Substitutions in a minibinder against ribosomal protein eL18

The site on large ribosomal subunit protein eL18, from unclassified Candidatus Bathyarchaeota, posed a problem of mixed chemistry: a binder had to cover leucine and isoleucine side chains while accommodating the basic and acidic residues around them.

Target sequence: MRSKTTNPELIDVLKTLIRTANEEDAAIWDALADKLRKSKHTRVSVNISRINRCSTEDETVVVPGKVLGSGVLTHPVNVAALAFSRQAREKVVVAGGKCLTIQALIDANPEGSGIKIVG

Starting 76-residue binder: HHHEHEEEILDLVKELIIKYKDQFQSEEEIDDVSVELFDRFMDAVEKNNGKLDEELIDKQKDKNEDFIKEKLKELQ

Backbone model:
Amino acid sequence: MRSKTTNPELIDVLKTLIRTANEEDAAIWDALADKLRKSKHTRVSVNISRINRCSTEDETVVVPGKVLGSGVLTHPVNVAALAFSRQAREKVVVAGGKCLTIQALIDANPEGSGIKIVG
Amino acid sequence: HHHEHEEEILDLVKELIIKYKDQFQSEEEIDDVSVELFDRFMDAVEKNNGKLDEELIDKQKDKNEDFIKEKLKELQ
């Protein structure tokens, strides 16, 4: 299994979250870092169905773990996570949203405005 | 929620992980061990009255390295 070139190491993600939270005075990145630490071994998984229930059209959500493909997504949602199953990635794109890394989310929106944590 | 030592501790954990990185079989294993080492360091600092001094760093780095070696034996 080789995923190093497509997924940043969790330790690098944690460092970026902590630094950005301090630089931007943005509590959401501290909250996300805490969830990533407390989710034992990064095993939090969130299905598409939960994202569908917890979001509305064109929202941006971040999952402190992996997104799995069970369920239906009936509106466009931009989703950031540590990882996506192939089915989950396809469903997000088909619904009109984007799949993002957590790093890409931070780069695009360092203040964390309008972002909701699911999971 | 600004912890004084979190970034420095993450750097210390990363140094140790890099030393053993090629011996793990998946990024998930690396991530799991990284979080555990970070938590162990944070706990040690808390027990040291929030102080991250050289003596604690040396002691905890040794303990963390022993943990990694034990974990790698389990993966055989």
């Amino acid at each position: 299994m080789r995923s190093k070139t497509t997924n940043p190491e969790l330790i690098d993600v944690l460092k970026t979250l902590i630094r950005t939270a301090n630089e931007e005075d943005a509590a959401i990145w501290d909250a996300l870092a805490d969830k990533l630490r407390k989710s034992k071994h990064t095993r939090v998984s969130v299905n598409i169905s939960r994202i569908n229930r917890c979001s509305t059209e064109d929202e941006t959500v971040v999952v402190p773990g992996k997104v799995l493909g069970s369920g239906v997504l009936t509106h466009p949602v931009n989703v950031a996570a540590l990882a996506f199953s192939r089915q989950a990635r396809e469903k997000v794109v088909v619904a009109g949203g984007k799949c993002l890394t957590i790093q890409a989310l931070i780069d695009a929106n360092p203040e964390g405005s309008g972002i909701k944590i699911v999971g | 929620h600004h912890h004084e030592h979190e970034e420095e501790i993450l750097d210390l954990v990363k140094e140790l992980i890099i030393k053993y990185k090629d011996q793990f079989q998946s990024e998930e294993e690396i991530d799991d061990v990284s979080v555990e080492l970070f938590d162990r360091f944070m706990d040690a600092v808390e027990k040291n009255n929030g102080k991250l001094d050289e003596e604690l760093i040396d002691k905890q780095k040794d303990k963390n390295e022993d943990f990694i070696k034990e974990k790698l034996k389990e993966l055989q």

Target residues are labelled as such below; all others belong to the binder. Initially, binder helix 1 lay against target I11, L14, K15 and I18, while helix 2 met target L10, I11 and R37. All structures and effects on binding were computed, not measured. Each mutant was made from the parent sequence, the best design up to that point, and its substitutions were kept only where stated.

(1) The substitutions were E to H at position 6 and D to E at position 31. E6 had touched target I18 and paired with target R37, while D31 had hydrogen-bonded to the backbone of target L10. The predicted result was a large loss of binding. No reliable pose emerged, although the longer E31 may have fitted the backbone contact poorly.

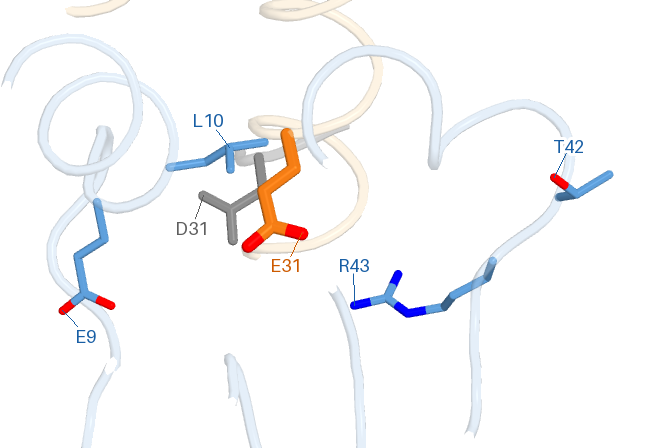
D to E at position 31, with the old side chain gray, the new one orange, and target E9, L10, T42 and R43 blue. Throughout, dashed lines are the polar contacts of just the one model drawn; the text counts only contacts that most of the models share.

(2) Helix 1 received E to M at position 7 and K to N at position 21. E7 had touched target I18 and R19; K21 had paired with target E9 near the like-charged target K4. Modelled binding remained comparable. In a shifted pose, M7 met target K15 and I18, and N21 hydrogen-bonded to target R2 and T5. Loss of the salt bridge from D39 to target R37 may have offset these gains.

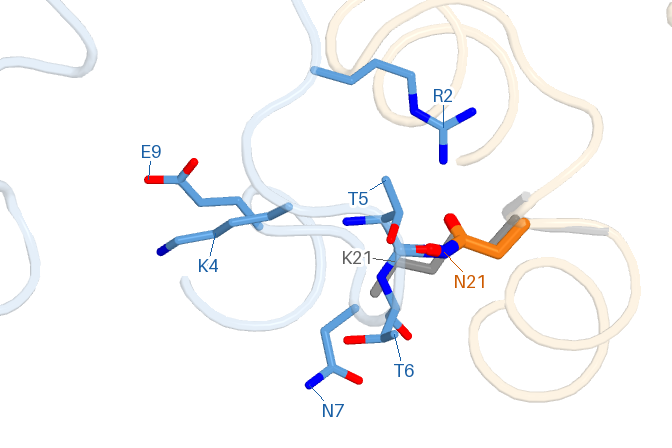
K to N at position 21, with target R2, K4, T5 and E9.

(3) This mutant combined I to L at position 18, K to V at 21, S to T at 26 and D to E at 39. I18 and S26 had lacked steady contacts, K21 had met target K4 and E9, and D39 had paired with target R37. According to the prediction, the mutant held the target better, and it became the parent sequence. The pose shifted, bringing K14, I17 and L18 onto target P8 and V21 onto target T6; E39 kept the salt bridge and T26 stayed free. Nonpolar cover for the target loop plausibly helped, though no substitution was isolated.

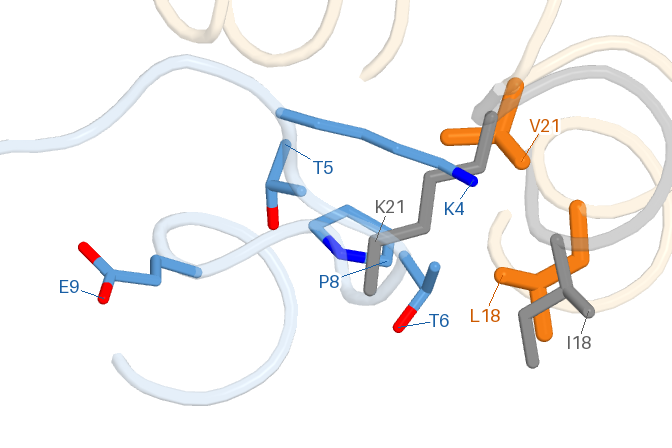
K to V at position 21 and I to L at 18, with target K4, T6 and P8.

(4) D to E at position 22 accompanied E to R at position 27. D22 had grazed target K4, and E27 had rested on target T5 and the like-charged target E9. Predicted binding was far weaker. Although arginine could in principle have relieved the repulsion, there was no dependable pose to explain the result.

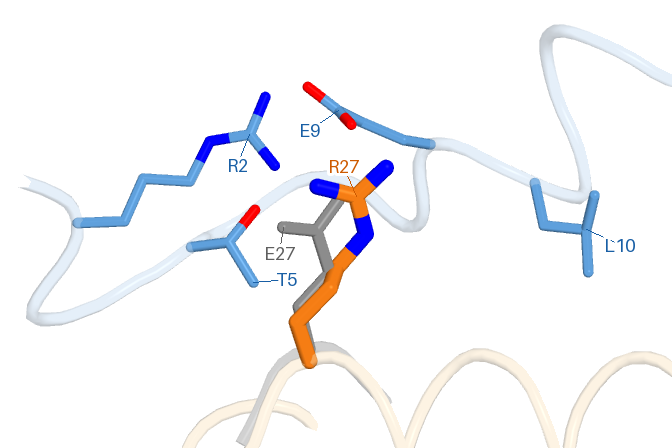
E to R at position 27, overlaid on the parent pose, with target R2, T5 and E9.

(5) The substitutions were E to Y at position 6, E to R at 7, D to Y at 22 and E to D at 27. E6 had contacted target I18 and R37, E7 target R19, D22 marginally target K4, and E27 target T5 and E9. The computed interface was likely far worse than that of the parent sequence. The binder could not be placed reliably; removing three acids beside basic target residues may have contributed.

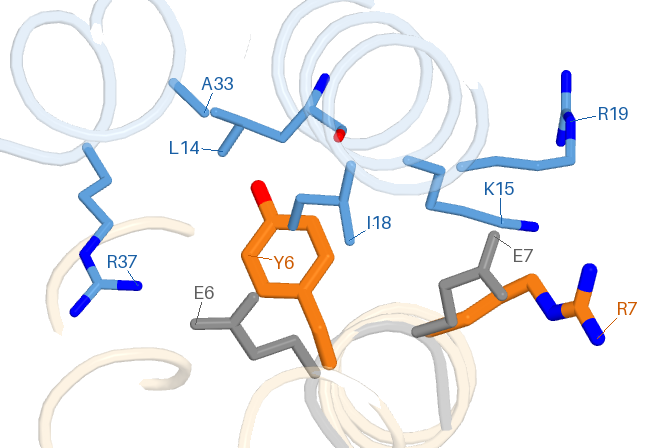
E to Y at position 6 and E to R at 7, overlaid on the parent pose, with target I18, R19 and R37.

(6) E to K at position 6 was paired with V to I at position 35. E6 had touched target I18 and bridged to target R37, while V35 had lain against target L10 and R37. The expected result was an improvement in binding, and both were kept. K6 still touched target I18 and now paired with target D34, despite the nearby target R37, while I35 retained the valine's partners. The new charge pair, the extra nonpolar bulk or both could have been responsible.

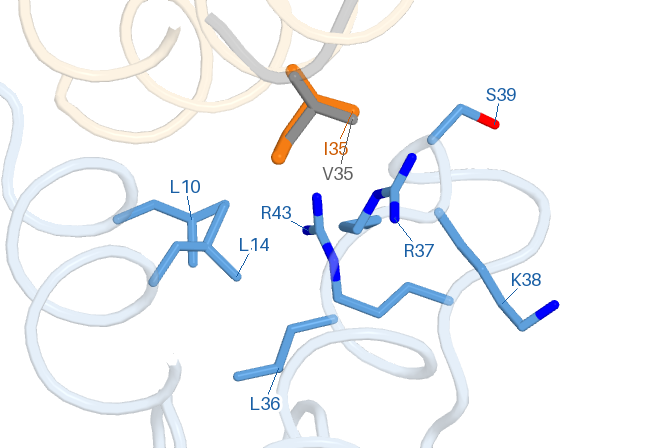
V to I at position 35, with target L10, L14 and R37.

(7) This mutant carried H to E at position 2, which had no stable contact, and I to L at position 35, which had touched target L10 and R37. Computed binding stayed about the same. E2 remained free, and L35 exchanged target R37 for target K40. New salt bridges, from E28 to target R43 and E36 to target K40, perhaps balanced losses that included the hydrogen bond from E7 to target R19.

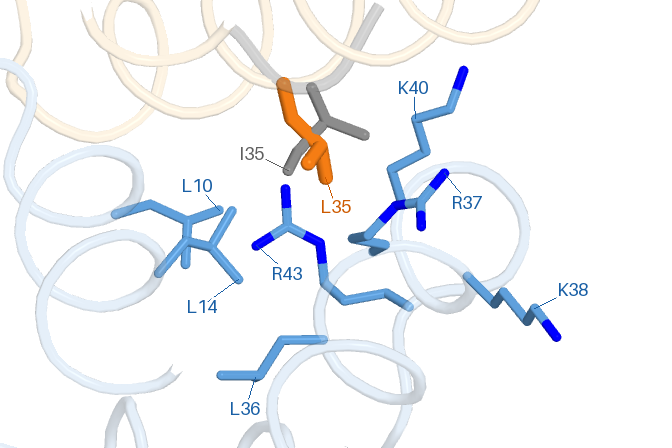
I to L at position 35, with target L10, R37 and K40.

(8) Helix 2 received E to Y at position 28 and F to L at position 38. E28 had paired with target K40, and F38 had lain against target R37. The prediction made the binder worse at holding the target. Y28 met target R43 instead, while L38 still touched target R37. The lost salt bridge, or the lost aromatic face beside arginine, may have been the cost.

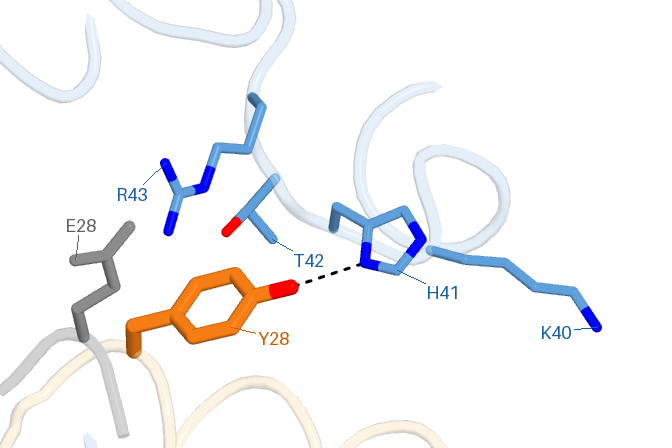
E to Y at position 28, with target K40 and R43.

(9) The substitutions were E to D at position 29, previously without a steady partner, and I to L at position 30, which had touched target P8. Predicted binding was stronger, and this mutant became the parent sequence. D29 only brushed target K40, L30 stayed on target P8, and E27 no longer sat close to the charge of target E9. These small differences did not clearly explain the gain.

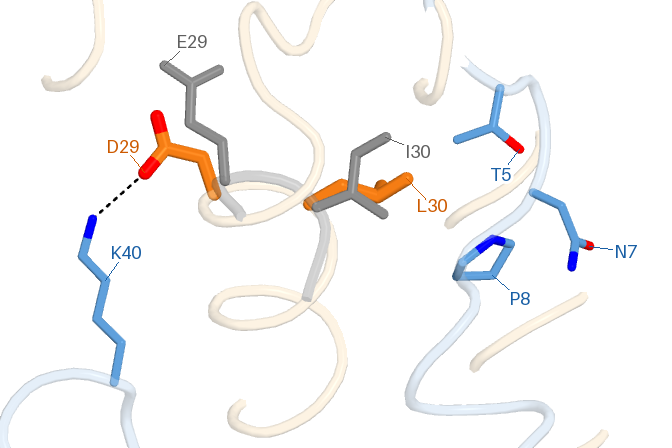
I to L at position 30 and E to D at 29, with target P8 and K40.

(10) This mutant combined E to Y at position 36 and L to V at 37, in helix 2, with L to F at 56, in helix 3. None had contacted the target steadily. The modelled interface was likely better than that of the parent sequence, and all three were kept. Only Y36 reached the target, at its S39. Elsewhere, F24 and D31 gained backbone hydrogen bonds with target T5 and E9, respectively, and L30 met target N7, suggesting a partly indirect benefit.

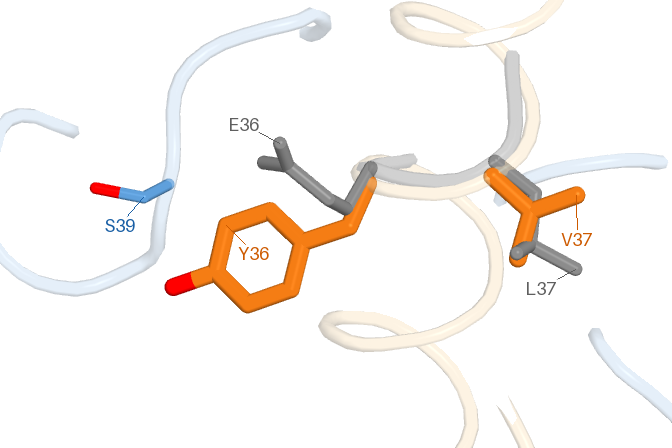
E to Y at position 36 and L to V at 37, with target S39.

(11) The substitutions were V to A at position 13, E to D at 27 and E to S at 39. V13 had touched target I11, E27 had grazed target T5 and E9, and E39 had paired with target R37. The computed result was a large loss of binding. A13 lost its contact and S39 offered a hydrogen bond in place of the salt bridge. A new pairing of D27 with target R2 apparently could not compensate.

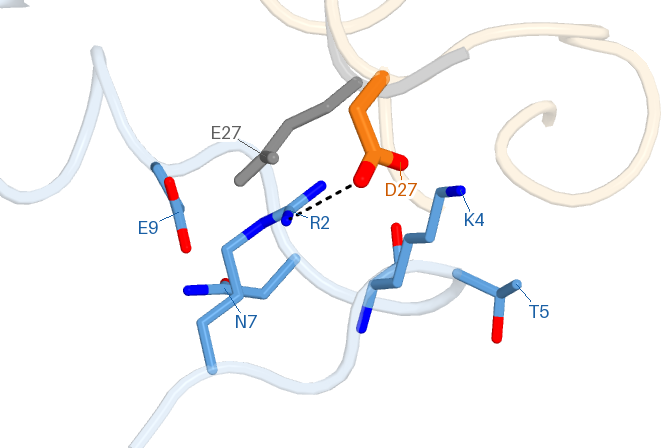
E to D at position 27, with target R2, K4, T5 and E9.

(12) L to F at position 10 accompanied Q to W at position 25. L10 had nestled among target I11, L14 and K15, while Q25, in a loop, had skimmed target T5. Predicted binding deteriorated sharply. No pose was trustworthy, but either bulky ring might have crowded the interface.

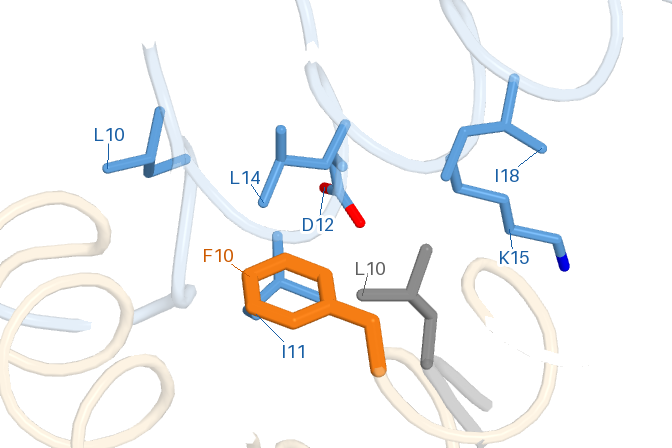
L to F at position 10, overlaid on the parent pose, with target I11, L14 and K15.

(13) This mutant carried I to M at position 17 and D to N at position 32. I17 had rested on target P8; D32 had hydrogen-bonded to the backbone of target K40 and paired with target R43. According to the prediction, the binder held the target less well. M17 and N32 kept only glancing contact with target P8 and K40, respectively, so looser packing and the missing charge were both plausible causes.

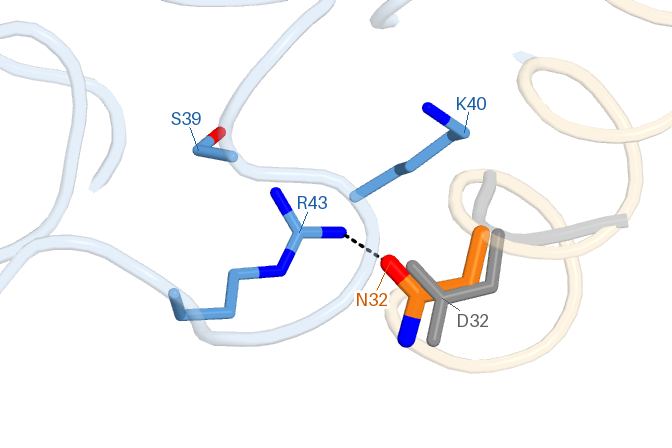
D to N at position 32, with target S39, K40 and R43.

(14) V to G at position 21 was paired with E to Q at position 27. V21 had touched target T5 and T6, with a backbone hydrogen bond to the former, and E27 had grazed target T5 and E9. Expected binding was about the same. G21 largely withdrew, whereas Q27 hydrogen-bonded to the backbone of target N7 and lay against target E9, possibly an even trade.

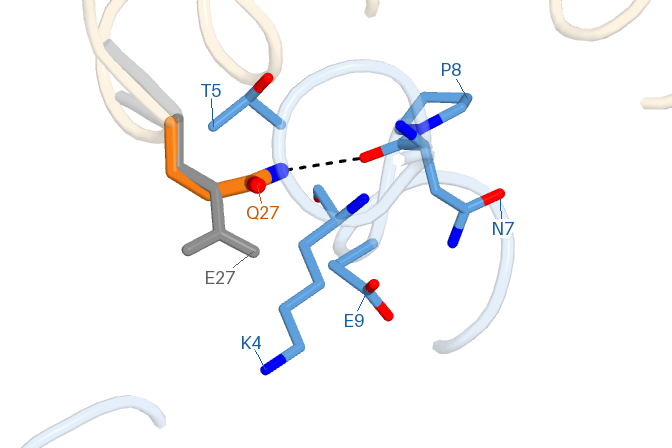
E to Q at position 27, with target T5, N7 and E9.

(15) The substitutions were L to F at position 10, which had contacted target I11, L14 and K15, and D to S at position 32, which had engaged target K40 and R43. The computed interface was likely far worse than that of the parent sequence. F10 kept the same partners, but S32 scarcely reached target K40, and E28 and D29 also lost that residue. As in mutant 13, this suggested a need for aspartate at 32, although F10 may have shared the blame.

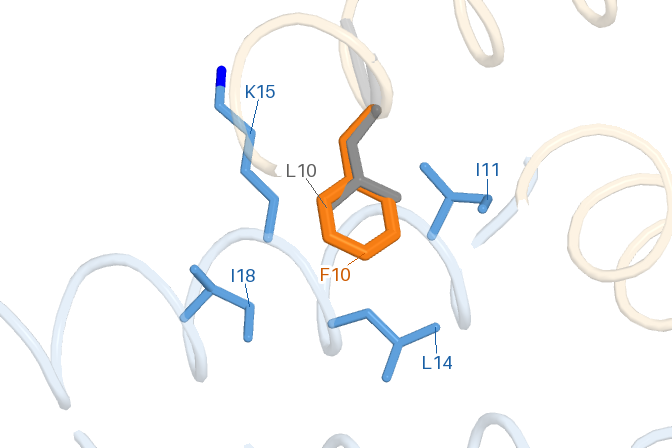
L to F at position 10, with target I11, L14, K15 and I18.

(16) K to N at position 14 accompanied Y to F at position 36. K14 had hydrogen-bonded to target N7, touched target P8 and paired with target D12; Y36 had met target S39. The predicted result was a severe loss of binding. The pose was uncertain, but a short, neutral asparagine probably could not have filled all three roles of the lysine.

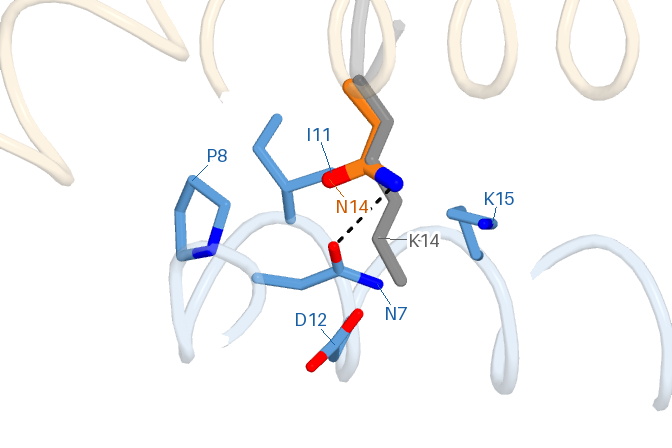
K to N at position 14, with target N7, P8 and D12.

(17) Helix 2 received E to Q at position 28, S to K at 34, F to P at 38 and M to I at 42. E28 had touched target K40, S34 target I11, and F38 and, marginally, M42 target R37. Modelled binding deteriorated greatly. No reliable placement was found; proline may have distorted the helix, and lysine may have suited the nonpolar target I11 poorly.

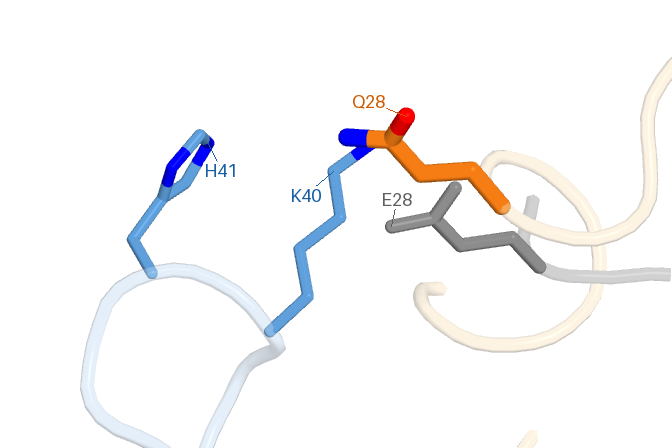
E to Q at position 28, overlaid on the parent pose, with target K40 and H41.

(18) This mutant combined K to R at position 14, F to T at 38 and E to R at 39. K14 had engaged target N7, P8 and D12, while F38 and E39 had both held target R37. The prediction made the binder far worse at holding the target. Without a credible pose the cause remained open, although R39 would have set a positive charge against target R37.

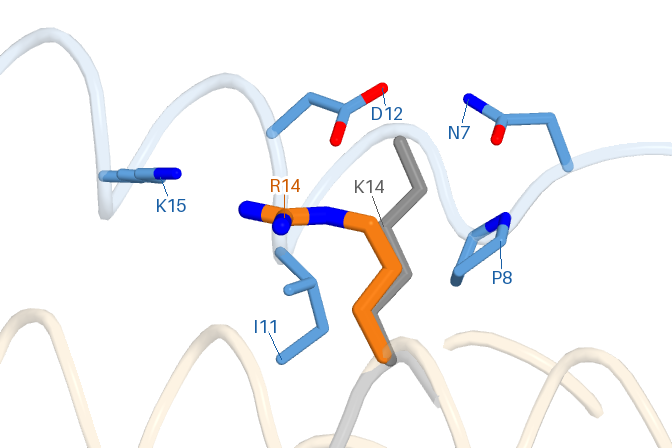
K to R at position 14, with target N7, P8 and D12.

The best design was mutant 10, which also carried the substitutions of mutants 3, 6 and 9. It was predicted to bind far better than the starting binder, with a confidently modelled interface.

Final sequence: HHHEHKEEILDLVKELILKYVDQFQTEEDLDDVSIYVFERFMDAVEKNNGKLDEEFIDKQKDKNEDFIKEKLKELQ

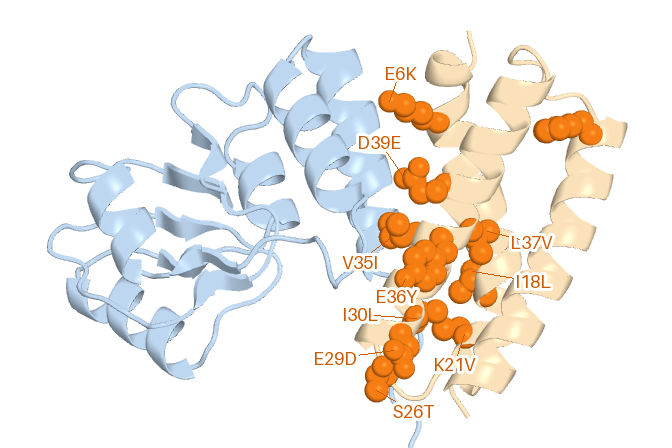
The final complex, with the target pale blue, the binder pale orange and side chains that differ from the start as orange spheres.

Overall, the predictions favored a nonpolar centre: L10 and V13 against target I11 and its neighbours, a small S34 beside them, isoleucine or leucine at 35 on target L10, and I17 and L30 on target P8. Around it they favored complementary charges, with K14 at target D12, D11 at target K15, and acids at 28, 29 and 32 facing target K40 and R43. Target R37 was met by both the aromatic F38 and the acidic E39, Y36 covered target S39, and V21, F24 and D31 supplied hydrogen bonds involving backbone atoms.

The predictions disfavored mutants that removed the acids at 28, 32 or 39, replaced K14 or F38, enlarged L10 or D31, or shortened V13. Because every mutant carried several substitutions, these preferences remained inferences about individual positions.